Interviewer: The target is a TRAM domain-containing protein from Chloroflexota.

Target sequence: MAIYKVSYVVIGRAHPGTIVNLDHRPGAGERVTLGDEDFIVVEVIDLMPPRGDFHFIHATCRPLNENEK

Starting nanobody, numbered sequentially along the chain: QVQLVESGGGLVQPGGSLRLSCAASGFTFSDYMMTWVRQAPGKGPEWIADIYYDGSINRDDSTKGRFTISRDNAKNTLYLQMTSLKPEDTALYYCTALKFPLYPGEESVEYRGPGTQVTVSS

Predicted structure:
């Protein structure tokens, strides 16, 4: 069973990053809640090749645009 | 100053056991995924196992019945218990520590120790 270790970081304003375990790879364009705020994923990369059942993912997020609020 | 120092290697006969240690300093050990890797002469690096700060373990199938990874966050130390050693286990064993990026523009941070030699021979 695959486990996705995902680091989320936010660009465009100050916000803490976080690491979560997911059962799927996050996708570009996906809305994600970090703390009590929503963001949009803009880039997803593998930090390294998968090892065993683990995938190591880095996802960059941005604040919502006005029409996304 | 960041430091990873492996110990516990040496010469052992086939079927023997060794316990390797990796002592860490200069960073917050509990924030890092710890990994054992080995490299035999003339070969590329071979991943053995990862252990996360929450204790979850990810292991290569070829050694998982004989090698056990563990960590003690209070002692800043990573361990590899090796049993039923074979000549093909002869290699330099080293640890790595990896922290995922948490800020924009930050790259992942990875530290590597110099390694401890394990030689399995009659």
């Amino acid at each position: 069973m695959a486990i996705y270790k995902v680091s989320y970081v936010v660009i465009g304003r100050a916000h803490p990053g976080t690491i979560v375990n997911l059962d799927h790879r996050p996708g570009a364009g996906e809305r994600v809640t970090l703390g009590d705020e929503d963001f949009i994923v803009v880039e997803v990369i593998d930090l390294m090749p998968p090892r065993g059942d683990f995938h190591f993912i880095h996802a960059t997020c941005r604040p919502l645009n006005e029409n996304e609020k | 100053q960041v430091q990873l120092v492996e110990s516990g290697g040496g010469l052992v006969q086939p079927g023997g056991s060794l316990r390797l240690s990796c002592a860490a300093s200069g960073f917050t050990f509990s924030d890092y995924m710890m990994t054992w890797v080995r490299q035999a002469p003339g070969k590329g690096p071979e991943w053995i196992a990862d252990i996360y700060y929450d204790g979850s373990i990810n292991r290569d199938d070829s050694t998982k019945g004989r090698f056990t990874i563990s960590r003690d966050n209070a002692k800043n130390t990573l361990y590899l218990q090796m049993t039923s050693l074979k000549p093909e286990d002869t290699a330099l064993y080293y640890c790595t520590a990896l922290k995922f990026p948490l800020y924009p523009g930050e790259e992942s941070v990875e530290y590597r120790g110099p390694g401890t030699q394990v030689t399995v021979s009659s």

Designer: All structures and outcomes here are computed predictions, not measurements.

Interviewer: Is the binder worse after Tyr52 to Val, in CDR2?

Designer: No, it is predicted to bind about the same, so Tyr52 stays. Tyrosine lies against the target's Lys5, Phe54 and Phe56, while valine only grazes Lys5. The contacts don't explain why that loss costs so little.

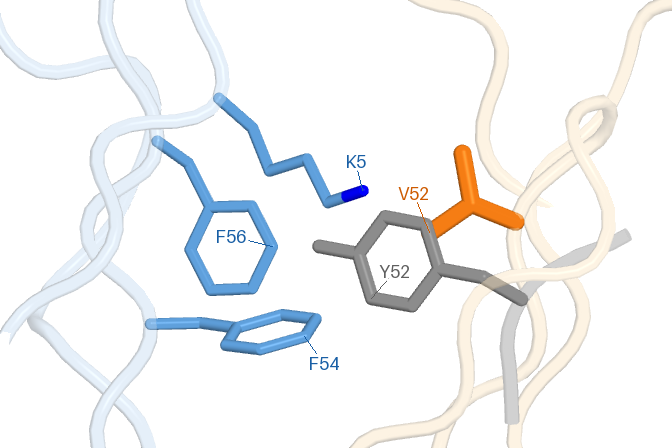
Tyr52 to Val, with the old side chain gray, the new one orange, and target Lys5, Phe54 and Phe56 blue. Here and below, any dashes link polar atoms that lie close in one sampled model; the text goes by what most predictions agree on, which may be fewer bonds.

Interviewer: Does Pro101 to Tyr, in CDR3, strengthen, weaken or preserve binding?

Designer: Weakens it, by this estimate. Proline rests on target Leu47 and His58, and its backbone hydrogen-bonds to Ser7. The mutant cannot be placed reliably, so I can only infer that the compact, rigid proline shapes the loop to fit.

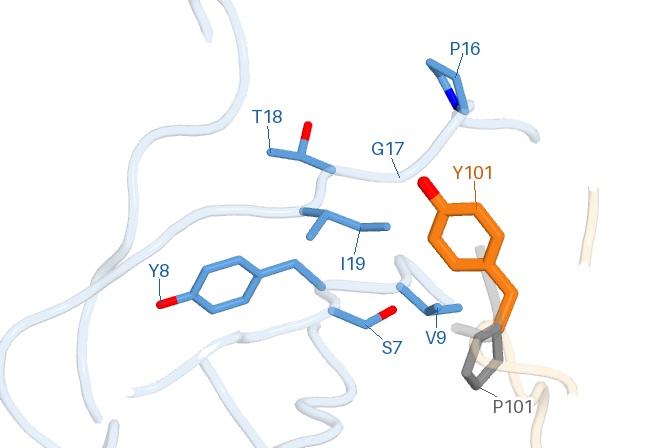
Pro101 to Tyr, with target residues including Ser7, Val9 and Ile19.

Interviewer: How would you classify the effect of Ser56 to Asp, in CDR2?

Designer: Predicted binding increases, making this the best design so far. Serine hardly reaches target Lys5 and Phe54, whereas aspartate lies against Lys5 and forms a salt bridge with it. Pairing opposite charges is plausibly one way to make this position useful.

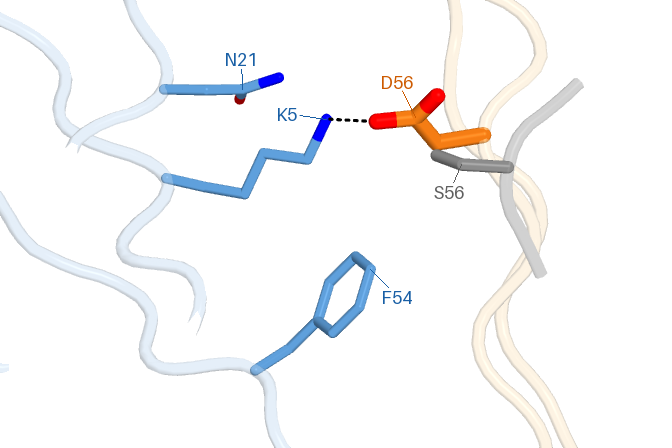
Ser56 to Asp, with target Lys5, Asn21 and Phe54.

Interviewer: Is that design worse after Asp56 to Gly?

Designer: Yes, it is expected to bind worse. Glycine has no side chain, so the salt bridge to target Lys5 disappears and no lasting contact replaces it.

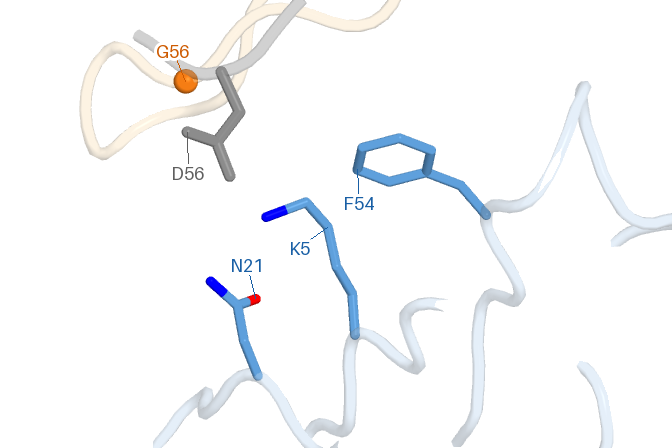
Asp56 to Gly, with target Lys5, Asn21 and Phe54.

Interviewer: What is your estimate for Asp56 to Thr?

Designer: Weaker predicted binding, so Asp56 stays. Threonine trades the salt bridge for contact with target Phe54, and its small side chain apparently offers too little in return.

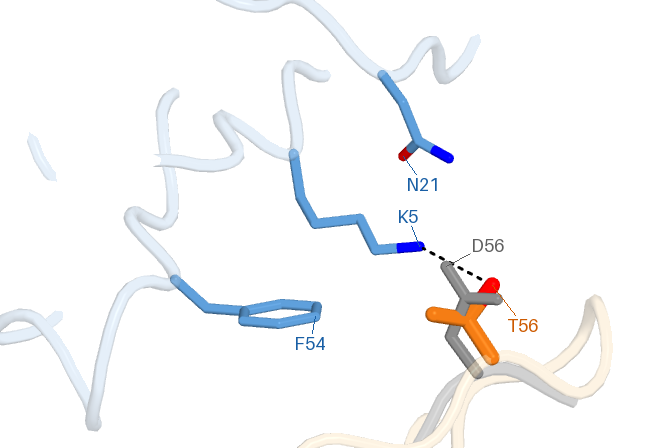
Asp56 to Thr, with target Lys5, Asn21 and Phe54.

Interviewer: Classify the effect of Leu98 to Phe, in CDR3.

Designer: A large increase in predicted binding, and Phe98 joins Asp56 in the best design so far. Leucine touches target Met48, while phenylalanine reaches Leu47 too, its broad ring probably covering this hydrophobic loop more fully. Elsewhere, binder Trp47 shifts from target Gly52 to Phe54, and binder Met33 and Tyr52 lose touch with Met48 and Phe54, respectively.

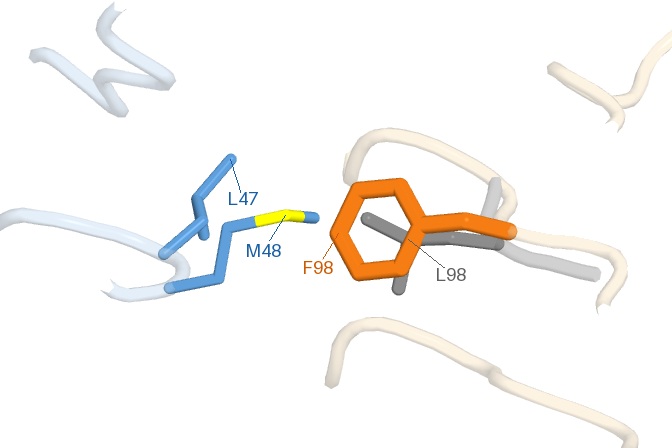
Leu98 to Phe, with target Leu47 and Met48.

Interviewer: Is the binder worse after Phe98 to Glu?

Designer: Yes, far worse in the prediction. The mutant's placement is uncertain, so its contacts are unknown. A likely cause is that a charged group pays heavily to shed water beside the target's nonpolar Leu47 and Met48.

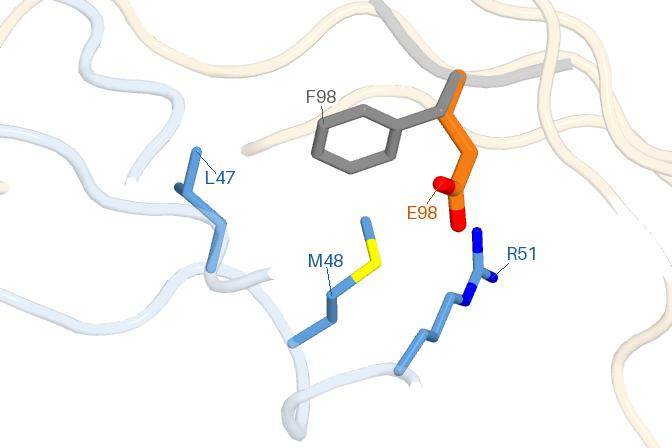
Phe98 to Glu, laid onto the earlier design's pose, with target Leu47, Met48 and Arg51.

Interviewer: Would Phe98 to Ile strengthen, weaken or preserve binding?

Designer: Weaken it greatly, by this estimate, so Phe98 stays. Isoleucine keeps target Met48 but misses Leu47, and a new contact between binder Pro104 and target Val9 doesn't compensate. The position seems to need reach as well as hydrophobicity.

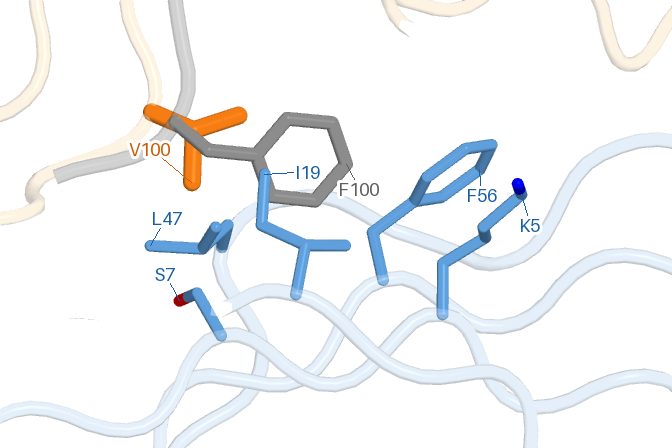
Phe98 to Ile, with target Leu47, Met48, Arg51 and Phe56.

Interviewer: How do you classify Phe100 to Val, in CDR3?

Designer: Predicted binding drops sharply. The ring spans target Lys5, Ser7, Ile19, Leu47 and Phe56, while valine merely brushes Ser7, Ile19 and Leu47. Binder Pro101 also loses its hydrogen bond to Ser7. Despite gains elsewhere, including a salt bridge from binder Asp54 to Lys5, valine appears too small to fill this site.

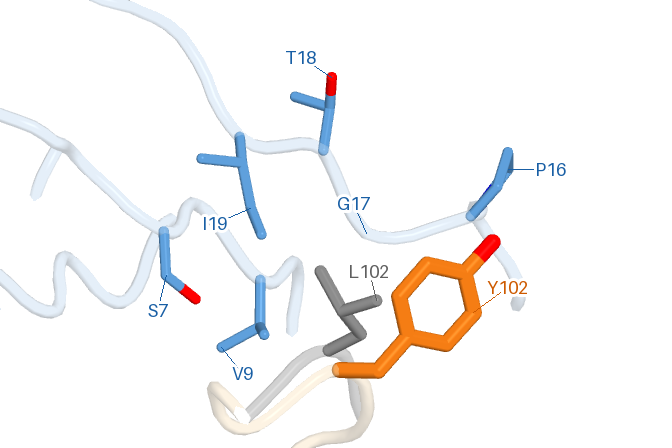
Phe100 to Val, with target Lys5, Ser7, Ile19, Leu47 and Phe56.

Interviewer: Does Leu102 to Tyr, also in CDR3, make a worse binder?

Designer: Yes, it is predicted to bind far worse. Leucine lies along target Gly17, Thr18 and Ile19. Tyrosine sits at Pro16 and Gly17 instead, suggesting that its ring fits poorly against the strand. Binder Asp56 gains a hydrogen bond to target Asn21, without rescuing the mutant.

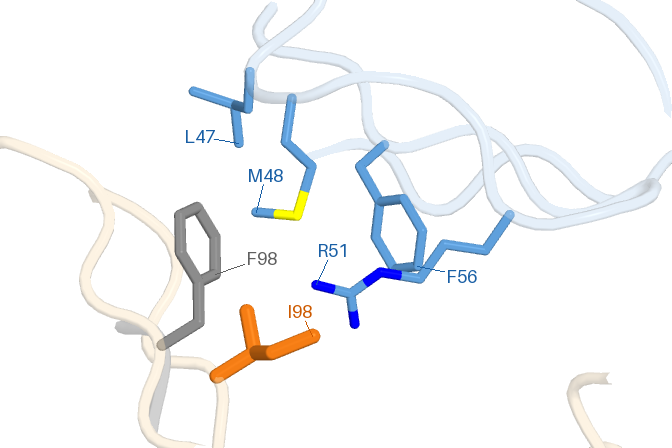
Leu102 to Tyr, with target residues including Pro16, Gly17, Thr18 and Ile19.

Interviewer: What is your estimate for Asn58 to Thr, in CDR2?

Designer: It weakens predicted binding, so Asn58 stays. Both residues touch target Phe54, and the contacts leave the difference unexplained.

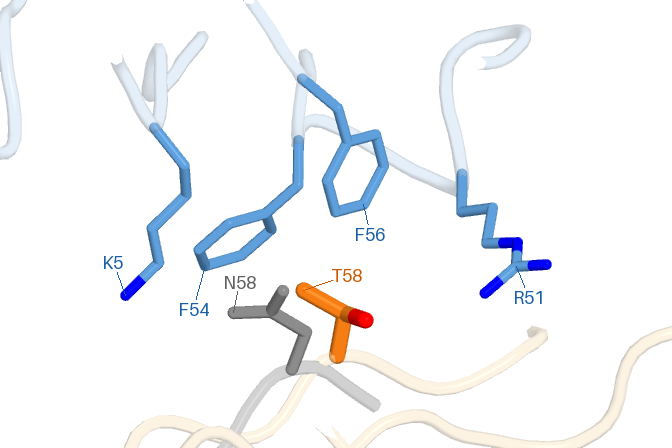
Asn58 to Thr, with target Lys5, Arg51, Phe54 and Phe56.

Interviewer: Is binding increased, decreased or unchanged by Asp56 to Ile?

Designer: About unchanged, as modelled, and Asp56 is kept. Isoleucine gives up the salt bridge to target Lys5 and leans on Phe54. Binder Met33 and Tyr52 regain target Met48 and Phe54, binder Trp47 shifts back to Gly52, and binder Thr35 loses a hydrogen bond to Arg51. With more nonpolar surface than threonine, isoleucine may recover through packing what it loses in charge pairing.

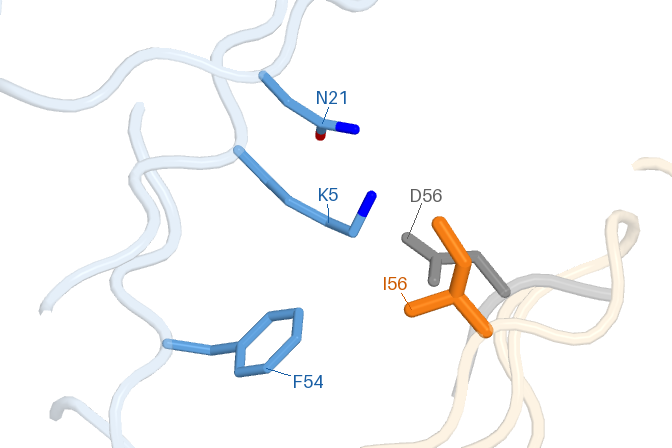
Asp56 to Ile, with target Lys5, Asn21 and Phe54.

Interviewer: Is the Leu102 to Ile mutant worse than the best design so far?

Designer: Yes, it is expected to bind worse. It keeps target Gly17 and Ile19 but loses Thr18, although binder Pro104 picks up target Val9. Leucine and isoleucine are the same size, so the position of the branch probably matters.

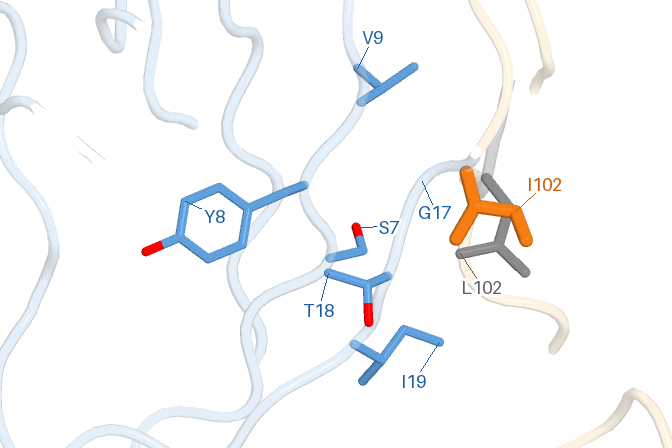
Leu102 to Ile, with target residues including Gly17, Thr18 and Ile19.

Interviewer: Does Arg59 to Asn, in CDR2, strengthen, weaken or preserve binding?

Designer: Preserves it, by this estimate, and Arg59 stays. Arginine only skims target Phe54 and asparagine makes no persistent contact, so there seems little to lose.

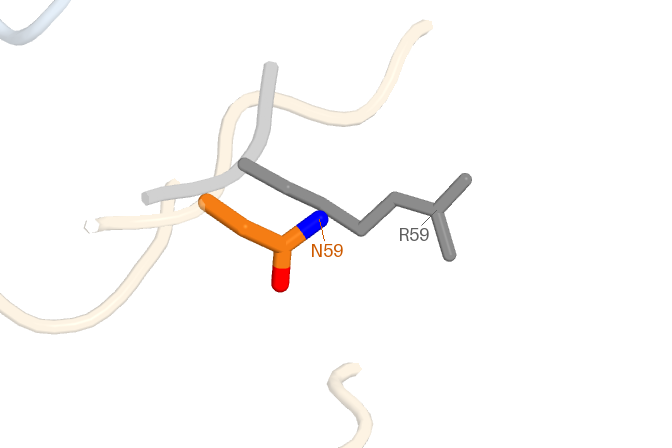
Arg59 to Asn, with no target residue close enough to be drawn.

Interviewer: Classify the effect of Tyr52 to Phe.

Designer: Predicted binding increases greatly, giving a new best design so far. In the preceding design, tyrosine touches only target Lys5, while phenylalanine also meets Phe54 and Phe56. Removing the hydroxyl may let the ring settle against this aromatic patch. If tyrosine's hydroxyl offsets the benefit of its ring, that could also explain the earlier tie with valine. Nearby, binder Asp54 gains a salt bridge to target Lys5, binder Met33 regains Met48, and binder Trp47 moves from Phe54 to Gly52.

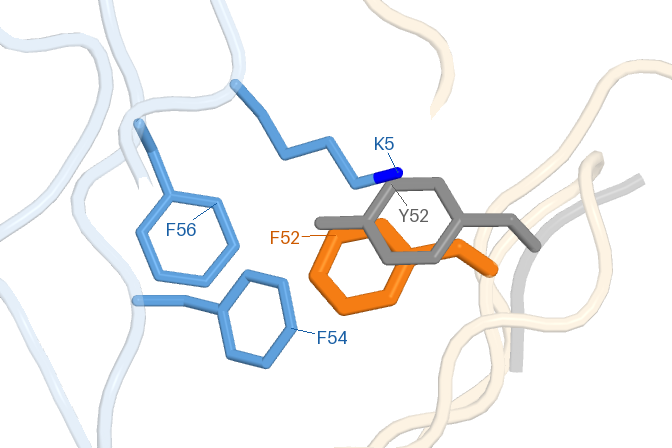
Tyr52 to Phe, with target Lys5, Phe54 and Phe56.

Interviewer: Is that design worse after Tyr103 to Lys, in CDR3?

Designer: Yes, far worse in the prediction. Tyrosine only grazes target Val9, and lysine grazes Val9 and His58, so the cause looks indirect. Among other shifts, binder Phe100 loses target Phe56, and binder Pro101 loses its hydrogen bond to Ser7 while gaining contact with Ile19. Tyrosine may help hold CDR3 in shape.

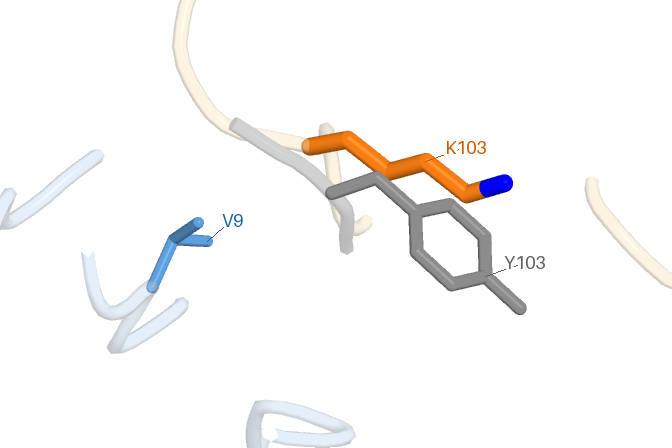
Tyr103 to Lys, with target Val9.

Interviewer: What is your estimate for Tyr53 to Phe, in CDR2?

Designer: Predicted binding is preserved, and Tyr53 stays. Either ring rests on target Ile19, so this hydroxyl seems dispensable. Binder Asp56 loses its packing against target Lys5 at no evident cost.

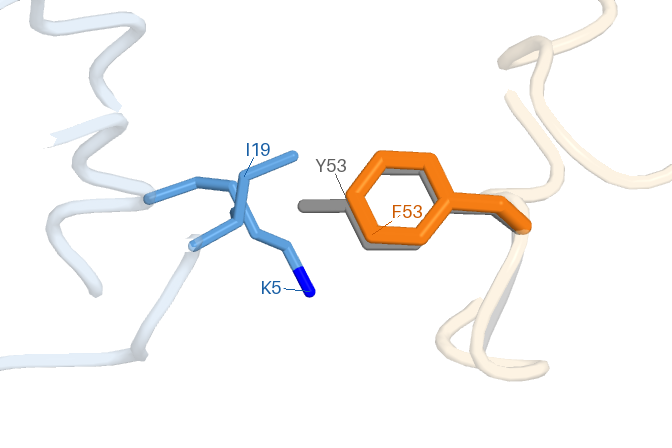
Tyr53 to Phe, with target Lys5 and Ile19.

Interviewer: Which design ranks best overall?

Designer: The one carrying the substitutions Ser56 to Asp, Leu98 to Phe and Tyr52 to Phe. It is predicted to bind far better than the start, with a confidently modelled interface.

Its sequence: QVQLVESGGGLVQPGGSLRLSCAASGFTFSDYMMTWVRQAPGKGPEWIADIFYDGDINRDDSTKGRFTISRDNAKNTLYLQMTSLKPEDTALYYCTAFKFPLYPGEESVEYRGPGTQVTVSS

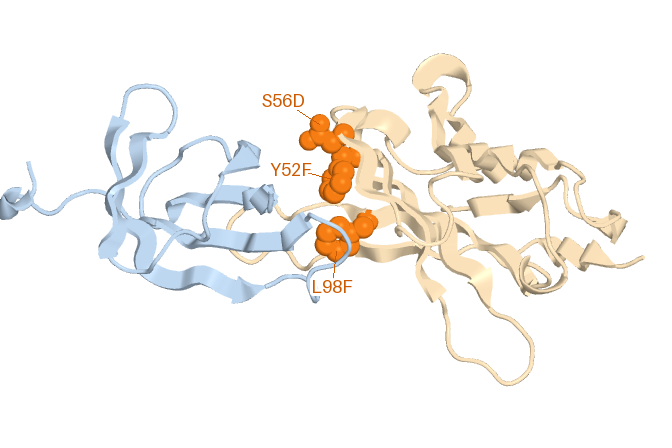
The whole final complex, with the target pale blue, the binder pale orange, and the changed side chains Phe52, Asp56 and Phe98 as orange spheres.

Interviewer: What does this target want from a binder?

Designer: The predictions favor aromatic rings on its nonpolar surfaces: binder Phe98 on target Leu47 and Met48, binder Phe52 on Phe54 and Phe56, and binder Phe100 among Ile19, Leu47 and Phe56. They also favor a precisely shaped CDR3, with Pro101 hydrogen-bonding to target Ser7, Leu102 lying along target Gly17 through Ile19, and Tyr103 perhaps supporting the loop.

Around that core, they favor acidic and polar partners for the target's basic residues. Binder Asp54 and Asp56 pair with Lys5, although isoleucine does about as well at 56. Binder Asp50 and Thr35 engage Arg51, and binder Asn58 hydrogen-bonds to that loop's backbone.

They disfavor glutamate or smaller aliphatic residues at binder position 98, valine at 100, tyrosine at 101, tyrosine or isoleucine at 102, lysine at 103, glycine, serine or threonine at 56, and threonine at 58. Positions 53 and 59 tolerate the substitutions tried.